# Mutating a nanobody against BH1408

The target is the BH1408 protein of Halalkalibacterium halodurans.

Target sequence: MIIREATVQDYEEVARLHTQVHEAHVKERGDIFRSNEPTLNPSFFQAAVQGEKSTVLVFVDEREKIGAYSVIHLVQTPLLPTMQQRKTVYISDLCVDETRRGGGIGRLIFEAIISYGKAHQVDAIELDVYDFNDRAKAFYHSLGMRCQKQTMELPL

Starting nanobody, numbered sequentially along its chain: QVQLVESGGGLVQAGASLRLSCAASGSVTGAKWEWYGWYRQAPGKQRELVAAIYVGDDSTNYADSVKGRFTISRDRAKNMVYLQMNSLKPEDTAVYYCNFIYVKGGQDGDSWGQGTQVTVSS

In silico complex, binder last:
């Protein structure tokens, strides 16, 4: 079992996991999300794997099957007169195969993300999570993350 | 959303230079990560990345086949992306597409231009 960087050849296995998480969002907020095939944009995946300011991390089991992945980006905020410049790692995806959840795989990937952030001397690790996703929120809180801001919604 | 229009393609002789332009309009509010890129597709081949520029810090990424010959750059005020192509070879013949990729709220998206033809004769 190892964590490694993905290659473009890992797309199909990563896309399978992306679809699991995406369909969960469709189920909870079908007014915001819809099903699609594929759910993971191939051009985005290629950019994330091949770019110098991003990487895709995969957890690979003993059978060389991908059981989890994360897409992470190095982000620098623009220079604005009223804001400090910050360098962060942004997690756009962190998905664990639904059959493998509860085994600590998500924590292992997150520890690798922390190491990546430290190596790049970032100020913080950031992500977005929809409010309905109590499991994800509890997981990130257990890792020491806290809410930075909220997007508020008034349905009309 | 972002709309993209390429220009500057044409027919040139090997060794010549050409500059492609991409006019971008619109935006994705709240994007956390954004990239403008040039891709190309030759007849019978898959579309391939040529060059990219990251919106946050204007750092660049190039395919090995174009390193040292091509330069991607950006005019933020005019919302233009350029590809300067020097020392052109017949192998550079392709339709060149401007592309925008972004991440917002854990979701990704992209926009593509219609493409501009570059033909390099020997």
């Amino acid at each position: 079992m190892i964590i490694r960087e993905a290659t473009v050849q890992d797309y199909e296995e990563v896309a399978r996991l992306h679809t699991q998480v995406h369909e969960a969002h469709v189920k909870e907020r079908g007014d915001i999300f819809r099903s699609n095939e594929p759910t993971l944009n191939p051009s985005f995946f290629q950019a994330a794997v091949q770019g110098e300011k991003s990487t895709v991390l995969v957890f690979v089991d003993e059978r060389e099957k991908i059981g989890a992945y994360s897409v992470i980006h190095l982000v620098q905020t623009p220079l604005l007169p009223t804001m400090q410049q910050r360098k962060t790692v942004y997690i756009s995806d962190l998905c664990v195969d639904e059959t493998r959840r509860g085994g600590g795989i998500g924590r292992l990937i997150f520890e690798a993300i922390i190491s990546y952030g430290k190596a790049h001397q970032v100020d913080a690790i950031e992500l977005d999570v929809y409010d309905f996703n109590d499991r994800a929120k509890a997981f990130y809180h257990s890792l020491g993350m806290r809410c930075q801001k909220q997007t508020m919604e008034l349905p009309l | 959303q972002v709309q993209l229009v390429e220009s500057g393609g044409g027919l040139v002789q090997a060794g010549a230079s050409l500059r492609l332009s991409c006019a971008a309009s619109g935006s994705v509010t709240g994007a956390k990560w954004e990239w403008y890129g040039w891709y190309r597709q030759a007849p019978g081949k898959q579309r391939e990345l040529v060059a990219a520029i990251y919106v946050g810090d204007d750092s660049t990424n190039y395919a090995d086949s174009v390193k040292g010959r091509f330069t991607i750059s950006r005019d933020r005020a005019k919302n233009m992306v350029y590809l300067q192509m020097n020392s052109l070879k017949p192998e550079d013949t392709a339709v060149y597409y401007c592309n925008f990729i972004y991440v917002k709220g854990g979701q990704d998206g992209d926009s593509w231009g219609q493409g501009t033809q570059v033909t390099v004769s020997s």

Every structure and outcome here is a prediction, and none rests on a binding measurement.

## 1. G105W+G109F

What happens when G105W+G109F replaces two glycines in the nanobody's CDR3 with aromatic residues?

Result: The mutant is predicted to bind more weakly than the starting design, which remains the incumbent, the best design so far. G105 only grazes target Y90, D128 and Y130, and G109 grazes target N41. The mutant cannot be placed reliably, so crowding and lost loop flexibility are only possible explanations.

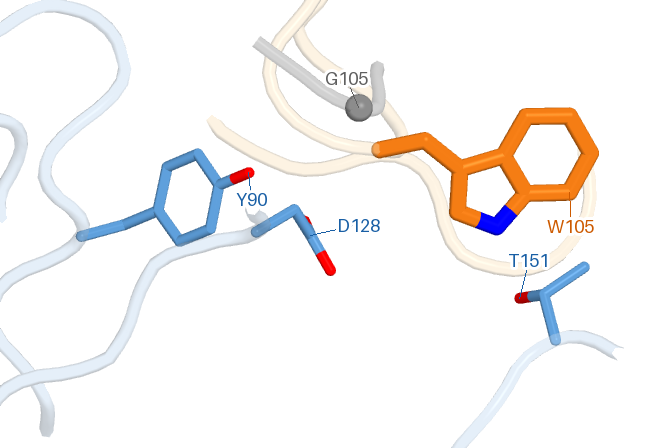
G105W near target Y90, D128 and T151, with the old residue in gray, the new in orange and the target's residues in blue. Here and below, any dashes link polar atoms that lie close in one sampled model; a bond that most other predictions lack is treated as absent in the text.

## 2. W33L+W35G

How does CDR1 fare when W33L+W35G exchanges two tryptophans for smaller residues?

Result: The pair is expected to reduce affinity sharply. In the incumbent, W33 rests against target H73, and W35 against target A47 and G51. No dependable binding mode emerges for the mutant. Losing broad ring surfaces is a plausible cause, though the cost cannot be divided between the positions.

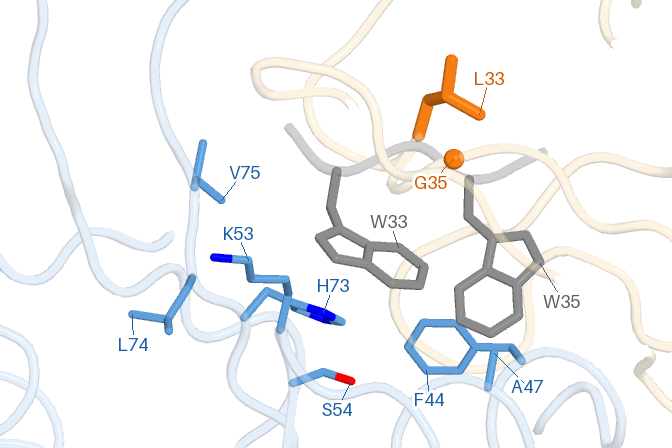
W33L+W35G laid onto the incumbent's pose, with target residues including F44, A47 and H73.

## 3. G106M+D108S

What does G106M+D108S do by adding a methionine to CDR3 and removing a negative charge?

Result: This mutant is predicted to bind much more tightly and becomes the incumbent. M106 reaches target V21, and the backbone hydrogen bond to target Y90 passes from position 106 to G105. S108 lies against target F44, as the aspartate does. Methionine suits a nonpolar valine, and neutral serine probably costs less to bury beside a phenyl ring than a carboxylate, but neither mutation is tested alone.

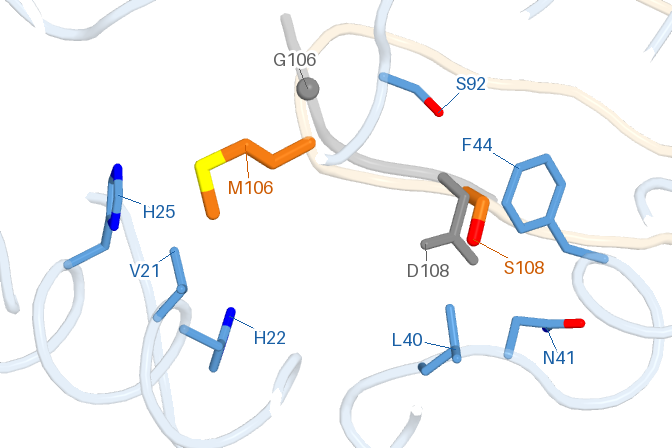
G106M+D108S, with target residues including V21, H22, F44 and S92.

## 4. Y54W

Does it matter which aromatic residue CDR2 presents, as Y54W trades tyrosine for tryptophan?

Result: Y54W scores below the incumbent. The tyrosine hydrogen-bonds to the backbone of target E52 and K53 while leaning on K53. Tryptophan keeps the packing but makes neither bond, which suggests that the hydroxyl matters as well as the ring.

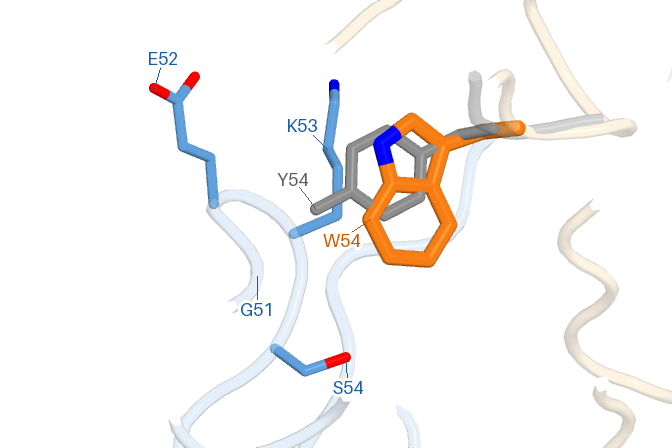
Y54W beside target G51, E52, K53 and S54.

## 5. N61H+I101H

What follows when N61H+I101H puts one histidine in CDR2 and another in CDR3?

Result: Much weaker binding is predicted. The incumbent's N61 touches target E52, and I101 sits on target S43 and F44. A polar imidazole may be a poor substitute for isoleucine on that helix, but the mutant's placement is uncertain and either mutation could be responsible.

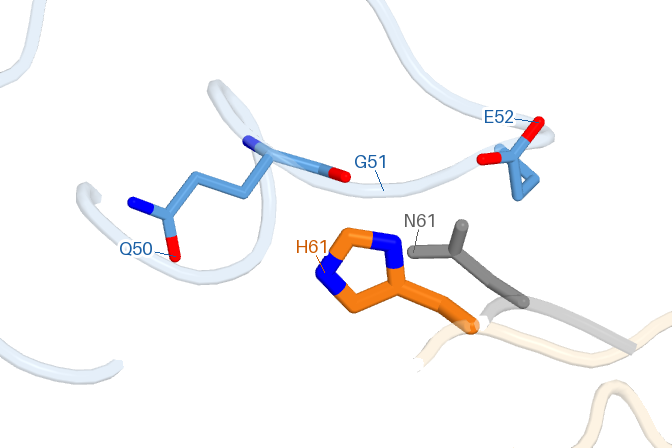
N61H near target Q50, G51 and E52.

## 6. S108T

S108T adds a single methyl group to CDR3. What is its effect?

Result: The mutation is expected to reduce affinity, so serine stays. Both side chains contact target F44. Elsewhere, binder Q107 loses target F33, while binder W35 and M106 gain target G51 and Y130, respectively. The branched side chain may nudge the loop, but these mixed changes do not clearly explain the outcome.

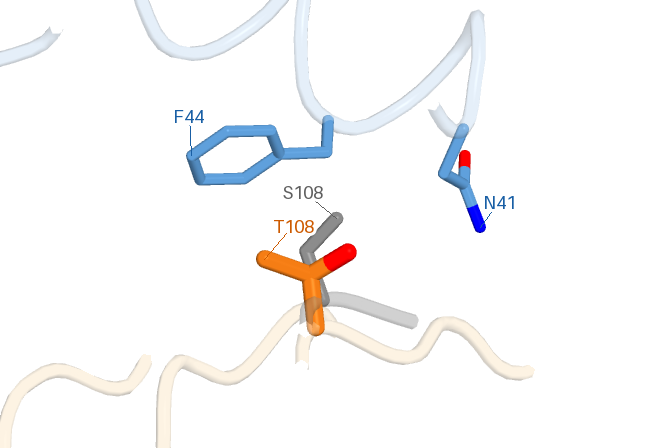
S108T beside target N41 and F44.

## 7. G105M

What happens when G105M gives this CDR3 glycine a long, flexible side chain?

Result: Tighter binding is predicted, and G105M is carried forward. The backbone hydrogen bond to target Y90 survives, and the new side chain lies against target D128 and Y130. Next door, M106 gains a backbone-to-backbone hydrogen bond with target S92 and packing against target D93 and C95. Methionine appears to seat the loop more fully. It may adapt where the rigid tryptophan of mutant 1 cannot, although that mutant also carries G109F.

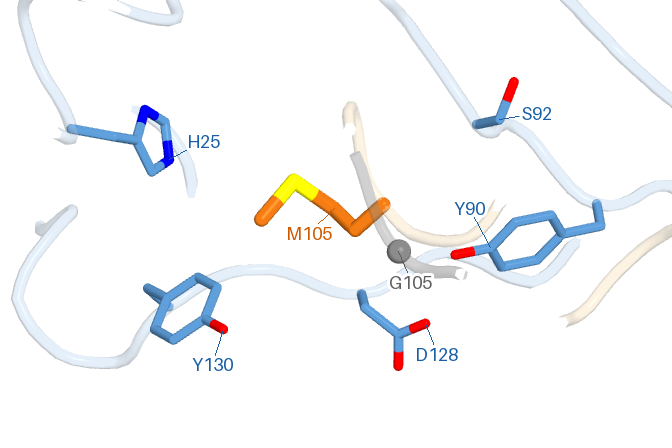
G105M among target H25, Y90, S92, D128 and Y130.

## 8. I101P+D110N

How does CDR3 respond to I101P+D110N, which introduces a proline and turns an acid into an amide?

Result: The mutant scores far below the incumbent. Before the change, I101 contacts target S43 and F44, and D110 hydrogen-bonds to target N41 and S43. Afterward, no trustworthy pose is found. Proline could distort the backbone and asparagine could disrupt the hydrogen bonds, but this pair cannot separate those effects.

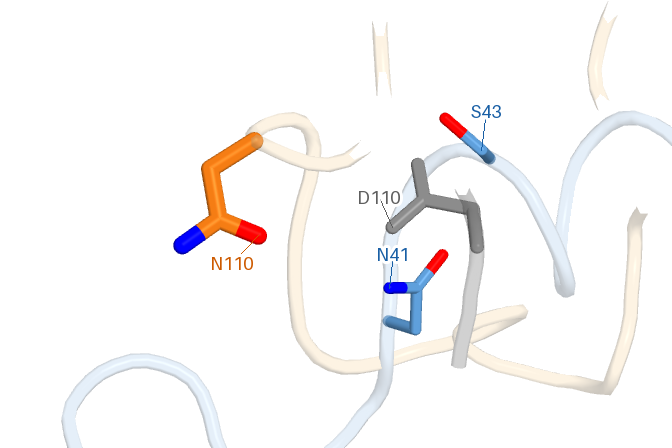
D110N laid onto the incumbent's pose, beside target N41 and S43.

## 9. V103A+K104R

V103A+K104R trims one CDR3 side chain and keeps the positive charge of the next. Which way does the prediction move?

Result: The pair is expected to enhance affinity, and both mutations join the incumbent. V103 contacts target F44, H73 and S92, whereas A103 retains only F44. Position 104 merely brushes target Y90 and S92 as either lysine or arginine. The contacts do not account for the gain, and neither mutation can be credited alone.

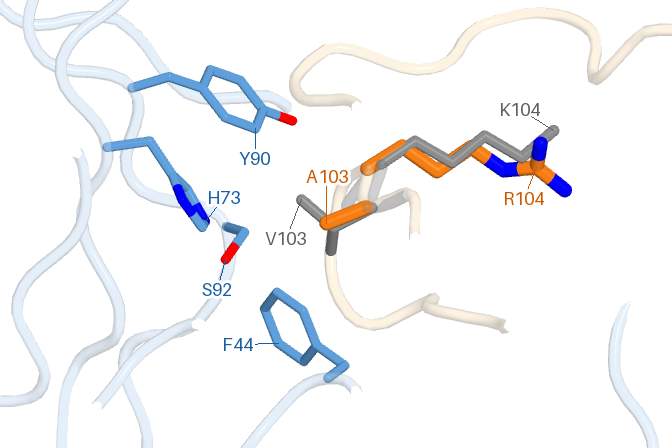
V103A+K104R with target F44, H73, Y90 and S92.

## 10. N61D+S108G

What comes of N61D+S108G, with a new acid in CDR2 and a new glycine in CDR3?

Result: This mutant is predicted to bind far more weakly. In the incumbent, N61 meets target E52 and S108 meets target F44. Aspartate might repel the glutamate, and glycine might loosen the loop while giving up side-chain contact. Both ideas remain conjecture, since the mutant has no reliable modelled position.

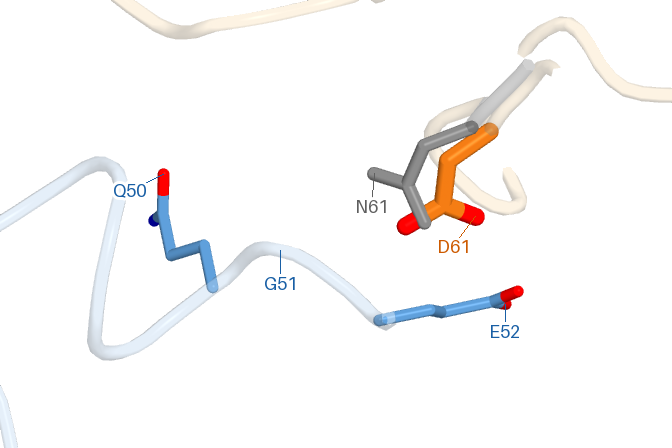
N61D laid onto the incumbent's pose, near target Q50, G51 and E52.

## 11. D57R

What does reversing a CDR2 charge with D57R do?

Result: D57R is expected to reduce affinity. The aspartate forms a salt bridge with target K53. Arginine instead lies alongside that lysine and hydrogen-bonds to the backbone of target L74. The new bond apparently does not repay the exchange of opposite charges for like ones.

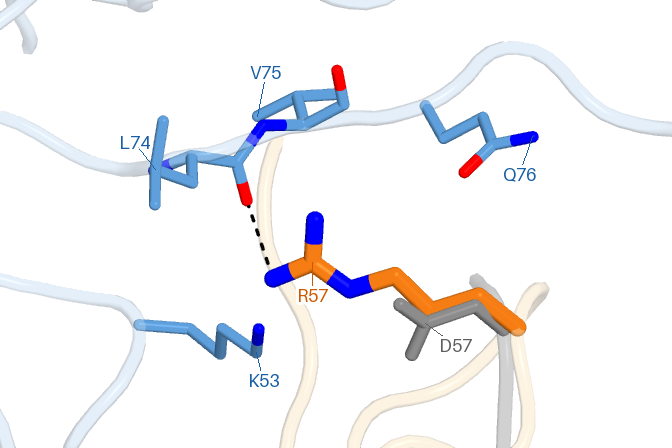
D57R with target K53, L74, V75 and Q76.

## 12. D110N

How does D110N behave on its own, with I101 left in place?

Result: The single mutant scores far below the incumbent. D110 hydrogen-bonds to target N41 and S43 and nestles against S43, whereas N110 hardly reaches either. The two side chains are similar in size, so the site seems to need the carboxylate, a stronger hydrogen-bond acceptor. This mutation could explain much of the loss in mutant 8.

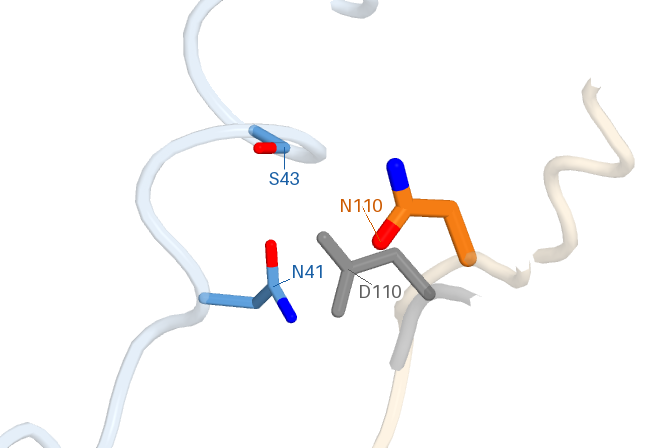
D110N beside target N41 and S43.

## 13. Y54W+G109P

What happens when Y54W+G109P combines the CDR2 tryptophan with a CDR3 proline?

Result: A large reduction in affinity is expected. The mutant gives up the tyrosine that bonds to the backbone of target E52 and K53, along with a glycine that only skims target N41, and its pose is unresolved. Y54W alone costs less in an earlier incumbent, hinting that proline adds a penalty, perhaps by constraining the loop.

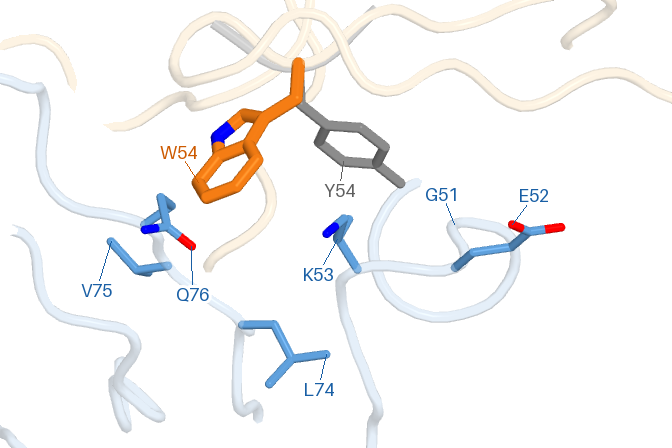
Y54W laid onto the incumbent's pose, with target residues including E52, K53 and L74.

## 14. W33F

W33F keeps an aromatic side chain in CDR1 but makes it smaller. How does it compare?

Result: The mutant is predicted to bind more weakly. W33 spans target F44 and H73 and hydrogen-bonds to target S54. F33 keeps H73 and picks up target K53 and V75, but loses F44 and has no ring NH for the bond. Binder I101 and D110 also lose their packing against target S43. New contacts elsewhere, including binder A103 with target H73, apparently do not compensate.

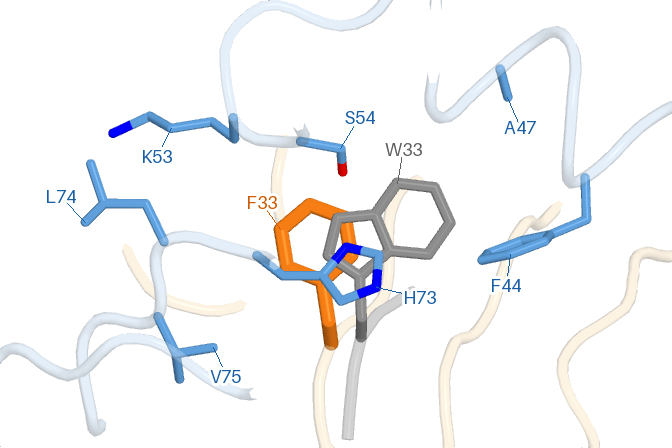
W33F among target residues including F44, K53, S54, H73 and V75.

## 15. D110E

What if D110E preserves the negative charge and lengthens the side chain by one carbon?

Result: Predicted binding is much weaker. E110 still hydrogen-bonds to target S43, but loses aspartate's packing there and its bond to target N41. Farther away, binder A103 gains target H73, but W33 loses its bond to target S54, W35 leaves target A47, and I101 leaves target S43. Together with D110N, this suggests that both charge and reach matter.

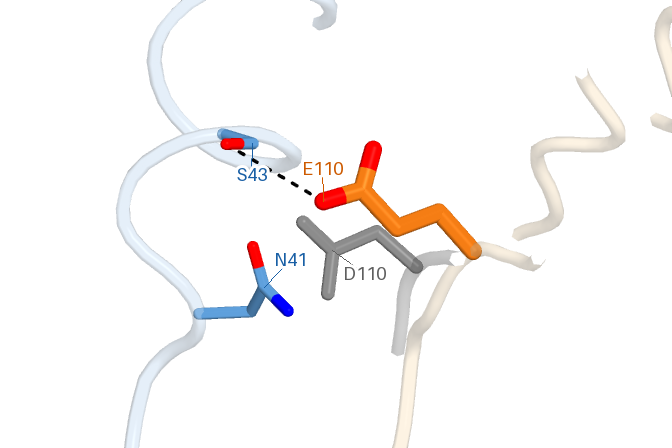
D110E beside target N41 and S43.

## 16. K32R+Y54D

What is the net effect of K32R+Y54D, an arginine in CDR1 and an aspartate in CDR2?

Result: The pair scores far below the incumbent. K32 rests on target Y90, close to the like charge of target K149. R32 keeps Y90 and forms salt bridges with target E126 and D128. D54, however, loses tyrosine's backbone bonds and scarcely contacts target K53 and L74, while binder W33 loses its bond to target S54. These losses probably outweigh the salt bridges, though the effect of K32R alone is unknown.

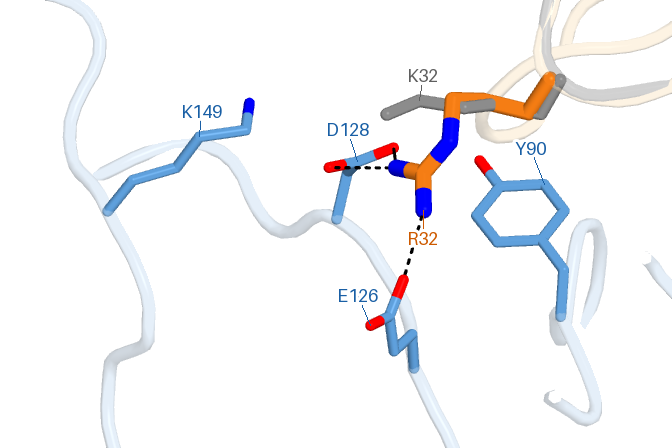
K32R with target Y90, E126, D128 and K149.

## 17. S59T+S108Y

How does the nanobody fare when S59T+S108Y enlarges one serine in CDR2 and another in CDR3?

Result: These mutations are expected to reduce affinity greatly. T59 turns a glancing contact with target K53 into packing. Y108 keeps target F44, adds target L40 and H73, and hydrogen-bonds to target S92. Yet the nanobody shifts, and its W33 trades target F44 and S54 for target E52 and K53. The bulky tyrosine may displace a better arrangement, although it is not tested alone.

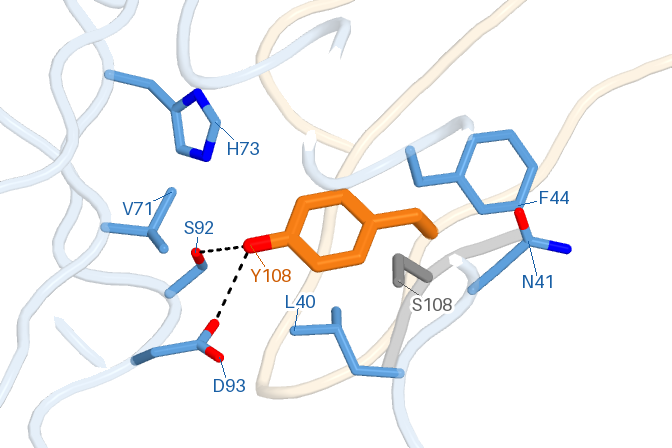
S108Y among target residues including L40, F44, H73 and S92.

## The best design and what the predictions favor

The best design is mutant 9, which carries V103A+K104R+G105M+G106M+D108S. It is predicted to bind much more tightly than the starting nanobody, and its interface is modelled with confidence.

Final sequence: QVQLVESGGGLVQAGASLRLSCAASGSVTGAKWEWYGWYRQAPGKQRELVAAIYVGDDSTNYADSVKGRFTISRDRAKNMVYLQMNSLKPEDTAVYYCNFIYARMMQSGDSWGQGTQVTVSS

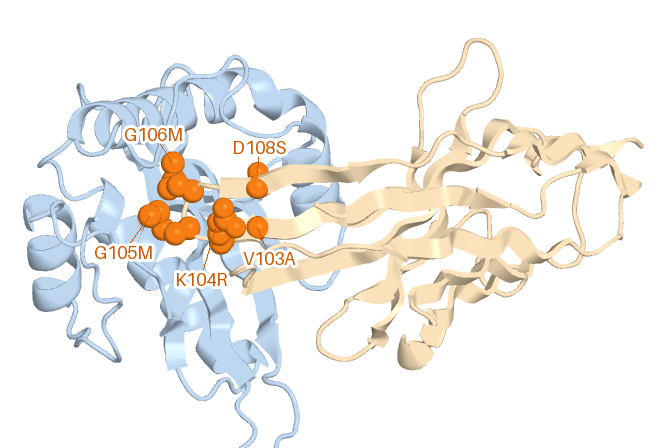
The whole final complex, with the target in pale blue, the nanobody in pale orange and the side chains that differ from the start as orange spheres.

In CDR3, the predictions favor flexible, nonpolar side chains at 105 and 106. M105, the only gain isolated by a single mutation, covers target D128 and Y130 while its backbone bonds to target Y90. M106 lies among target H18, V21, D93 and C95, with its backbone bonded to H18 and S92. Beside it, Q107 hydrogen-bonds to target H22 and touches target F33. Around target F44, the favored combination is nonpolar I101 with small residues at 103 and 108. Position 110 calls for aspartate, which bonds to both target N41 and S43.

In CDR1, the predictions favor tryptophan at 33, bridging target F44, H73 and S54, with W35 retained against target A47. In CDR2, they favor tyrosine at 54 for the backbone of target E52 and K53, and a negative charge at 57 to pair with that lysine.

They argue against a positive charge at 57, anything larger than serine at 108, and even the conservative replacements tried for W33, Y54 and D110. Both mutants that put proline in CDR3 also score poorly, although each carries another unfavorable mutation. Against this target, new contacts are not predicted to pay when they cost the binder the hydrogen bonds and salt bridge made by W33, Y54, D57 and D110.